# Nanobody swaps against ThiamineS

A phenylalanine on a strand of the bacterial protein ThiamineS lies in the site that this 118-residue nanobody (VHH) faces, together with other aromatic residues, an arginine and several loops. All structures and outcomes here come from a structural model, so they are plausible predictions that no experiment has checked.

Target sequence: MKIEVKLFANFREFLPPESNGYSVFLDVETGTTIGRVLEILKIPESIPMLTLVNGIHRKFQDTMQAGDVLSLFPPVAGG

Starting nanobody: QVKLEESGGGLVQAGGSLRLSCAASGSISILYSVGWFRQAPGKEREFVADILWANSETYYADSVKGRFTIYRDNYKNTVYLQMNSLKPEDTAVYYCNADDKKGTEQYWGQGTQVTVSS

Folding the sequences together gives this model.
Amino acid sequence: MKIEVKLFANFREFLPPESNGYSVFLDVETGTTIGRVLEILKIPESIPMLTLVNGIHRKFQDTMQAGDVLSLFPPVAGG
Amino acid sequence: QVKLEESGGGLVQAGGSLRLSCAASGSISILYSVGWFRQAPGKEREFVADILWANSETYYADSVKGRFTIYRDNYKNTVYLQMNSLKPEDTAVYYCNADDKKGTEQYWGQGTQVTVSS
């Protein structure tokens, strides 16, 4: 199944060299979790992050669906 | 809806400077970030810089660090890209880009040409 991963701010450094500089499309197995996607992209789970799937906060253990858009944001420091 | 209007492009000699502007209007409270991408002839669009809307943290592509500065004017809802020490390699169409807080919508300006002559 195909998913899109958008990396924002400090997460942009994890984009593969052949990305469009904005996002990456991955072919993953059905039942793939957000945590597995982080492993594929070599993003340490220790980095503070917000994970959104189609604009909704999700946990690392939640599974992806075909056509999902996963977005990684750093937590926003208070203003 | 968010609307982005770019300005400030032009022709400049190598070593020169330009400042690009991107005025944001509409439902701007939904924005996570505003920034710049560029596309040179025969190349794919690439990230240049962005600034987070809430806290003004900035991020740069390695190729422009130390030469370009992104900043915003909260009063005018405008983001600026100050481009210094310009090189011919910086020649491209520069696009203002914004992403919403949910990561589901993106907004693009129509582009402004920057040409750096040797």

That phenylalanine is the target's F8. Numbering is sequential along each chain and follows no antibody scheme. Each design makes one swap in the nanobody and is compared with the baseline, the best design up to that point.

## Y32R

Y32, in CDR1, rests against the target's F8 and F73. Replacing it with arginine is predicted to destabilize the complex, and the model finds no reliable binding pose. A flexible, charged side chain is probably a poor substitute for a ring on this nonpolar surface.

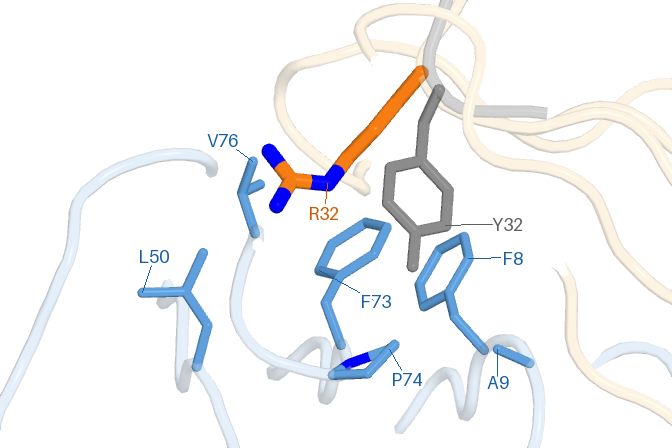
Y32R near the target's F8, F73, P74 and V76, with the old side chain gray, the new one orange and target residues blue. Each close-up shows one of several predicted models, with close polar atoms joined by dashes; only those that persist from model to model count as bonds in the text.

## T104A

In CDR3, T104 lies against the target's N54. With alanine here the predicted effect is negative, and the nanobody's placement becomes uncertain. Shortening the side chain may remove useful contact with this loop.

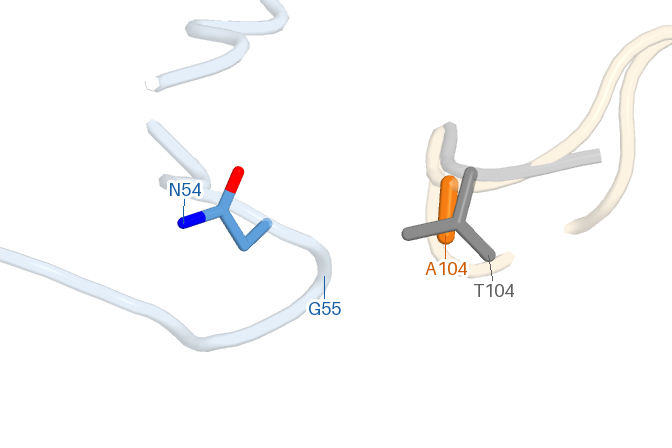
T104A beside the target's N54 and G55.

## Y32F

This swap removes the hydroxyl from Y32, the ring that meets the target's F8 and F73. It is predicted to stabilize the complex and becomes the baseline. F32 keeps those partners and adds P74 and V76. Without a polar tip, the ring likely settles more easily among these hydrophobic residues.

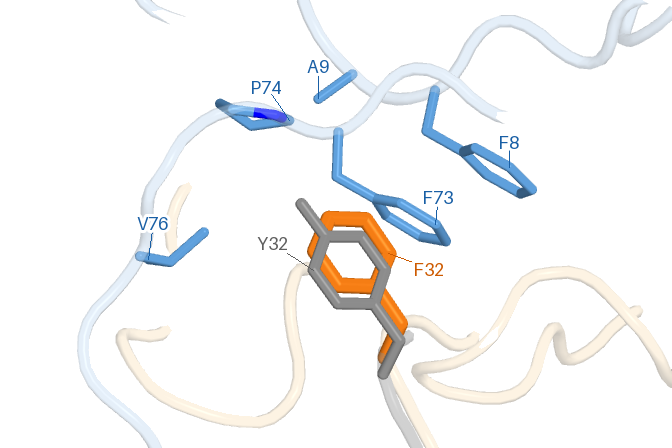
Y32F with the target's F8, A9, F73, P74 and V76.

## G103R

G103 in CDR3 hydrogen-bonds through its backbone to the target's K6. Arginine here is predicted to destabilize the complex severely, leaving no dependable pose. The close backbone approach may leave no room for a large side chain, or may need a conformation that favors glycine.

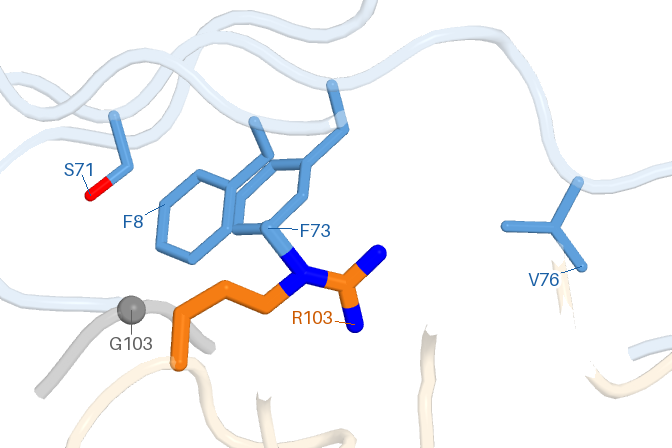
G103R near the target's F8, S71, F73 and V76.

## S56D

S56, in CDR2, makes no consistent contact with the target. The predicted effect of aspartate is neutral, so the baseline stays. D56 also finds no lasting partner, which probably explains why the added charge matters little. Elsewhere, F32 loses its contact with the target's V76.

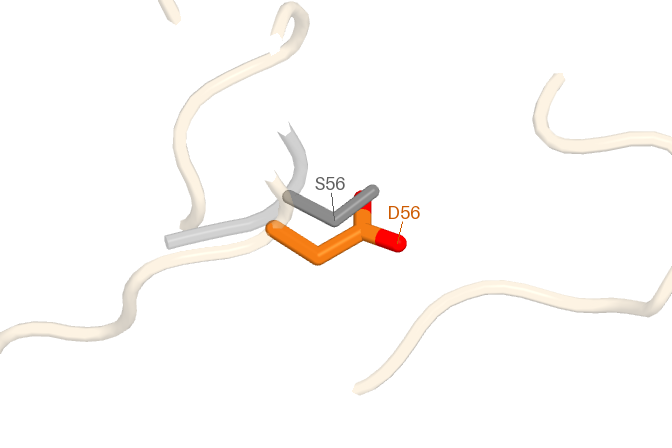
S56D, with no target residue close enough to draw.

## T104Q

In the current baseline, T104 only brushes the target's N54 and G55. Glutamine leaves predicted stability about the same and is not kept. Q104 lies against both residues and hydrogen-bonds to the N54 backbone, while F32 loses V76. The new bond may simply fail to outweigh the cost of ordering a longer side chain.

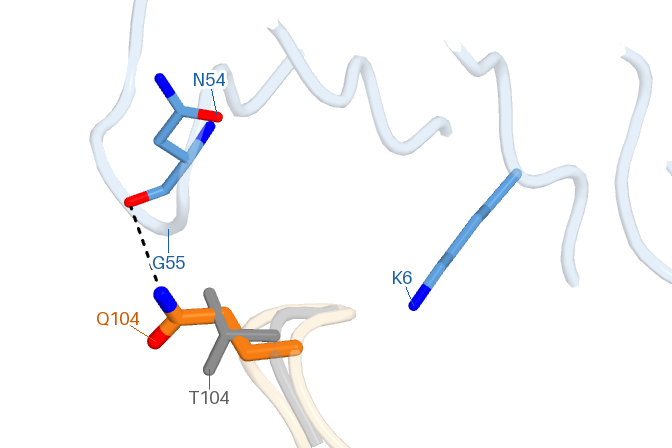
T104Q with the target's K6, N54 and G55.

## L52R

The nanobody's L52, in CDR2, grazes the target's A9 and V76. Changing it to arginine has a strongly negative predicted effect, and no clear pose emerges. Light as the leucine's contact is, its nonpolar surroundings may not accommodate a longer, charged residue.

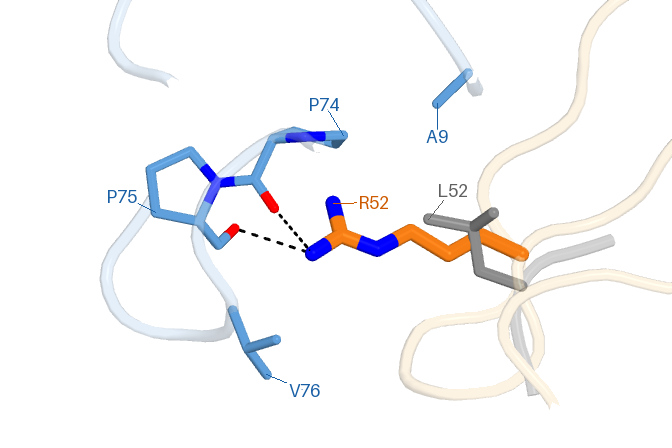
The nanobody's L52R swap near the target's A9, P74, P75 and V76.

## K101F

K101 in CDR3 makes only glancing contact with the target's L52 and F73. A phenylalanine in its place is predicted to destabilize the complex. F101 touches the same residues just as lightly, so the ring gains no real packing, and the contacts do not explain the decline.

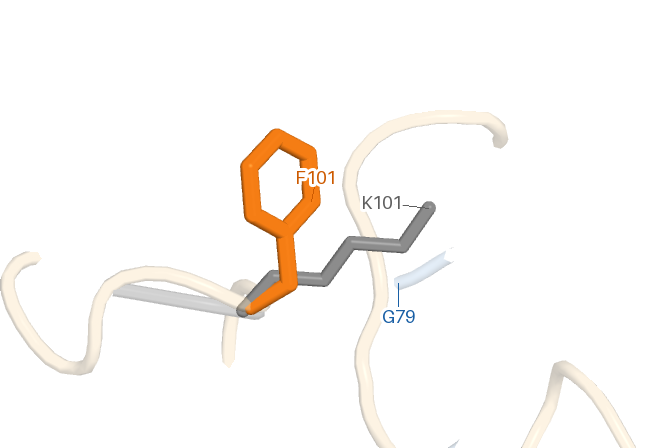
K101F near the target's G79.

## Y59D

Y59, in CDR2, covers the target's A9 and N10. The swap to aspartate is predicted to be highly destabilizing, and the model cannot place the nanobody with confidence. A short, charged side chain likely cannot replace the broad face of the ring.

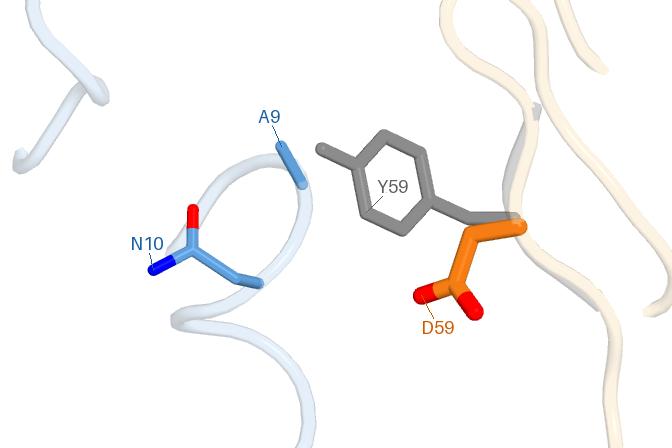
Y59D laid onto the baseline's pose, with the target's A9 and N10.

## F32G

Glycine removes the side chain of F32, which nestles against the target's F8, F73, P74 and V76. The predicted effect is large and negative, with no trustworthy pose. The swap presumably leaves the hydrophobic patch uncovered and may also loosen CDR1.

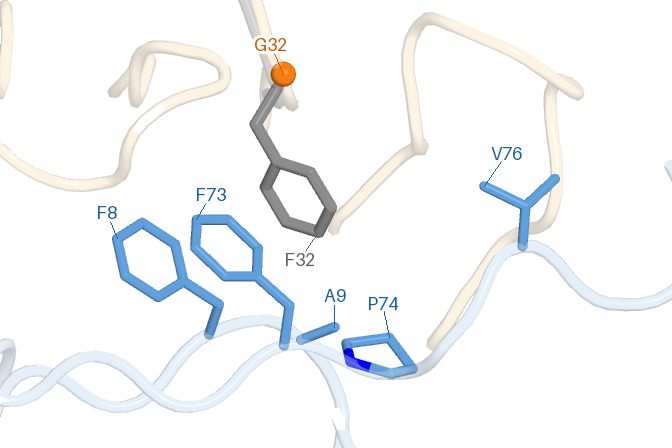
F32G with the target's F8, A9, F73, P74 and V76.

## Q106K

Q106, in CDR3, lies against the target's Y22 and forms a hydrogen bond with it. For lysine the predicted effect is positive, and this design becomes the baseline, carrying Y32F with it. K106 still leans on Y22, but the hydrogen bond is gone, as is the contact between F32 and the target's V76. The contacts do not account for the gain, though a long, positively charged side chain can pair well with an aromatic ring.

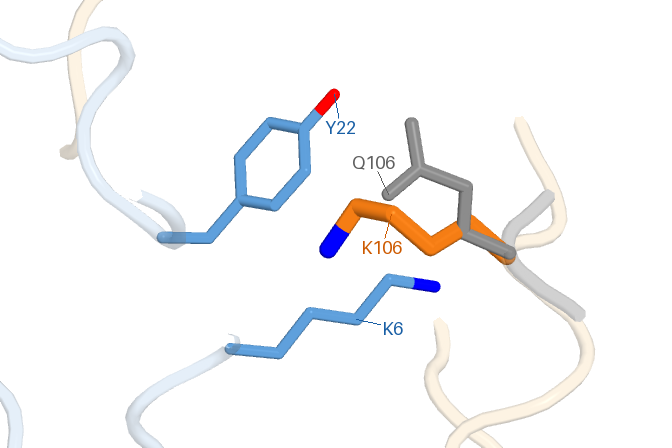
Q106K beside the target's K6 and Y22.

## T104N

Asparagine replaces T104, which still just skims the target's N54 and G55. This is predicted to destabilize the complex greatly, and the pose becomes unreliable. Glutamine's amide was tolerated in an earlier baseline, so reach or loop shape may matter more than polarity, but such light contacts leave the size of the drop unexplained.

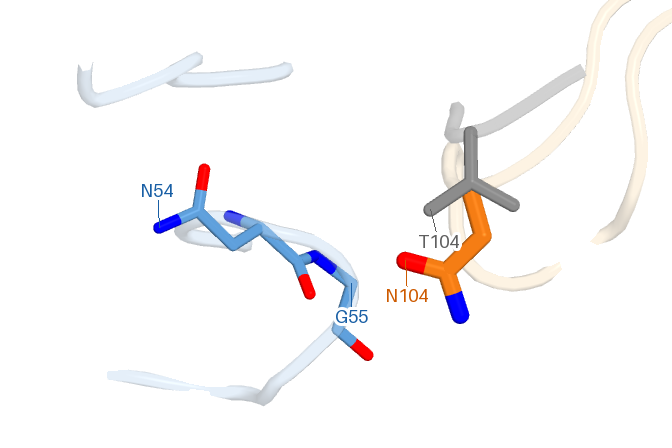
T104N beside the target's N54 and G55.

## D99M

D99 in CDR3 sits against the target's F8. Methionine has a sharply negative predicted effect and yields no convincing pose. Although a hydrophobic residue might seem a natural neighbor for F8, aspartate may provide a fit or a loop-shaping role that methionine cannot.

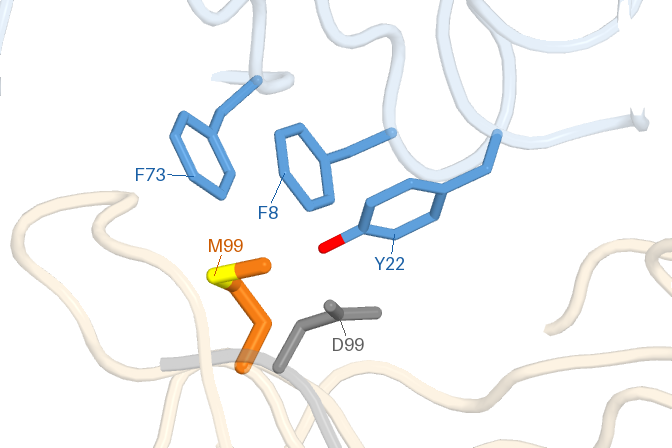
D99M near the target's F8, Y22 and F73.

## G103H

Here histidine replaces G103, whose backbone bonds to the target's K6. A large destabilization is predicted, with no settled pose. Histidine and arginine differ in shape and usual charge but fare alike, which suggests that the trouble is bulk or the loss of glycine's flexibility.

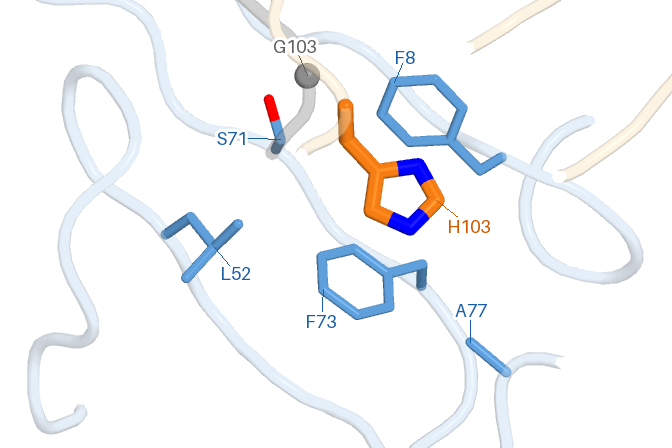
G103H near the target's F8, L52, S71, F73 and A77.

## N55E

N55, in CDR2, lightly touches the target's V76. The predicted effect of glutamate is strongly negative. E55 grazes V76 and A77, too small a change in contacts to explain the result. One possibility is that the charge finds nothing to pair with on this nonpolar stretch.

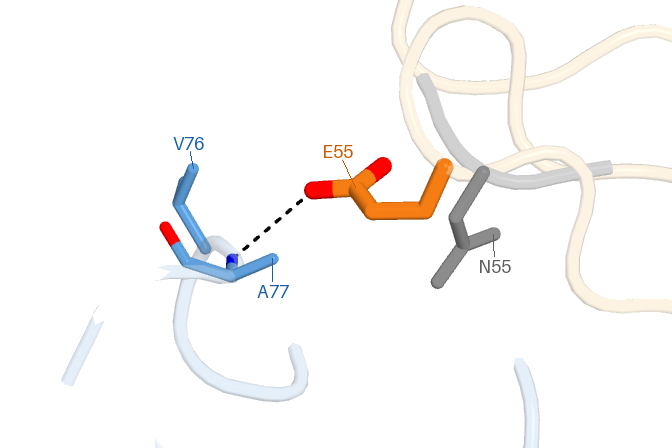
N55E beside the target's V76 and A77.

## K102L

K102, in CDR3, makes faint contact with the target's L52, G55, S71 and F73. Leucine is predicted to stabilize the complex, and it joins Y32F and Q106K in the new baseline. L102 sits firmly against the target's L52. The gain likely comes from trading a loosely placed charge for a snug hydrophobic contact.

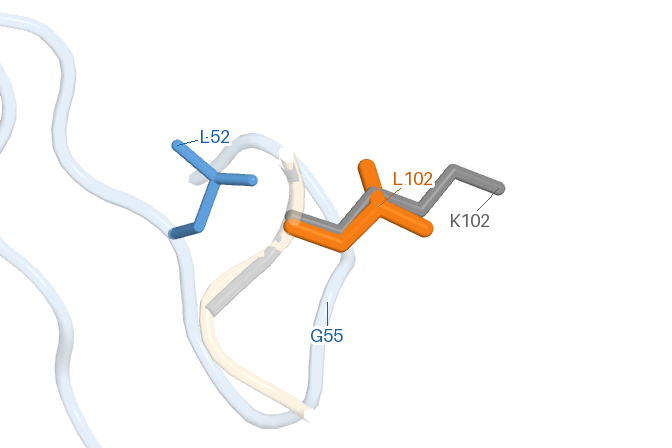
K102L with the target's L52 and G55.

## D99N

D99, which rests on the target's F8, becomes asparagine. The swap is predicted to destabilize the complex heavily, and the model offers no firm pose. Asparagine keeps nearly the same shape and, like methionine, lacks the negative charge. The carboxylate therefore seems important, perhaps for organizing CDR3, although the contact with F8 does not reveal why.

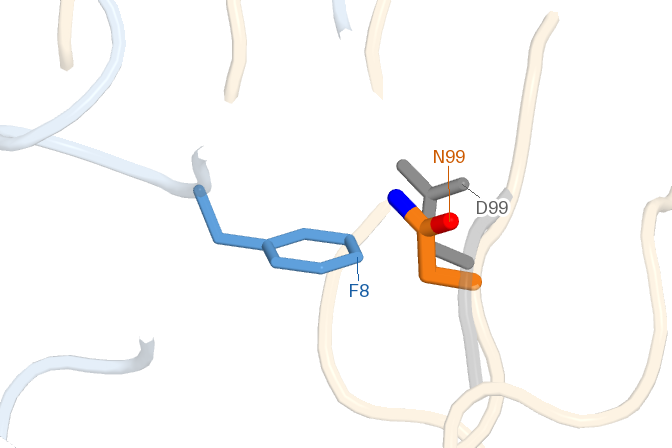
D99N laid onto the baseline's pose, with the target's F8.

## Y59Q

Glutamine takes the place of Y59, the ring over the target's A9 and N10. The predicted effect is very negative, and the nanobody's position is left in doubt. Since a neutral amide also fares poorly, the earlier result with aspartate probably reflects loss of the tyrosine more than added charge.

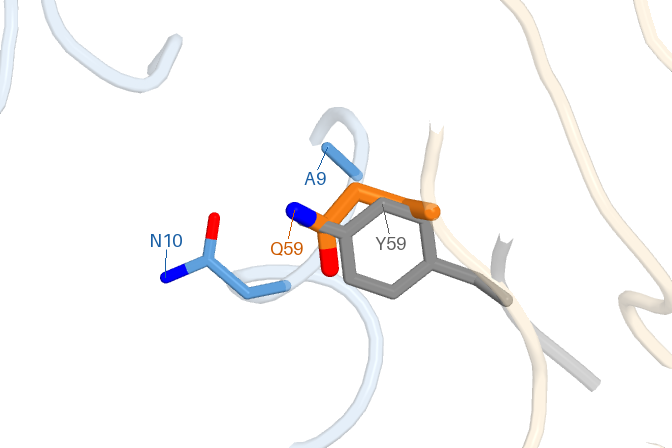
Y59Q beside the target's A9 and N10.

## Y32F, K102L and Q106K together

The best design carries these three swaps. Its complex is predicted to be far more stable than the starting one, with moderate confidence in the modelled interface.

Final nanobody: QVKLEESGGGLVQAGGSLRLSCAASGSISILFSVGWFRQAPGKEREFVADILWANSETYYADSVKGRFTIYRDNYKNTVYLQMNSLKPEDTAVYYCNADDKLGTEKYWGQGTQVTVSS

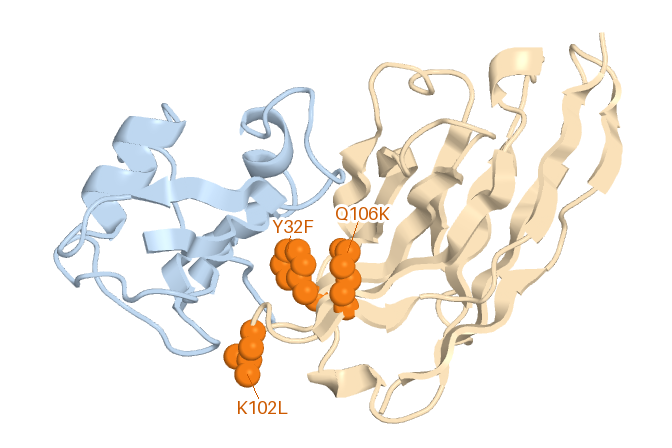
The whole final complex, with the target pale blue, the nanobody pale orange and the side chains that differ from the start as orange spheres.

## What the target wants from a binder

The predictions favor hydrophobic side chains on the target's nonpolar surface. Phenylalanine does best of the residues tried at nanobody position 32, where it finally meets the target's F8, A9, F73 and P74. Leucine at 102 suits the target's L52. At 106, lysine against the target's Y22 is preferred to glutamine despite the lost hydrogen bond.

They also favor keeping the nanobody's Y59 over the target's A9 and N10, its D99 against F8, and its G103 for the backbone bond to K6. The nanobody's framework residues F37 and F47 rest on the target's G21 and Y22 and on R12 respectively, and its D50 forms a salt bridge with R12. Those three are never swapped, so their importance is untested.

The predictions argue against arginine or glycine at nanobody position 32, bulk at 103, losing the ring at 59 and losing the charge at 99. Even lightly touching positions can be sensitive: arginine at 52, glutamate at 55, phenylalanine at 101, and alanine or asparagine at 104 are all predicted to destabilize the complex. Aspartate at 56 and glutamine at 104 appear tolerated but bring no predicted gain.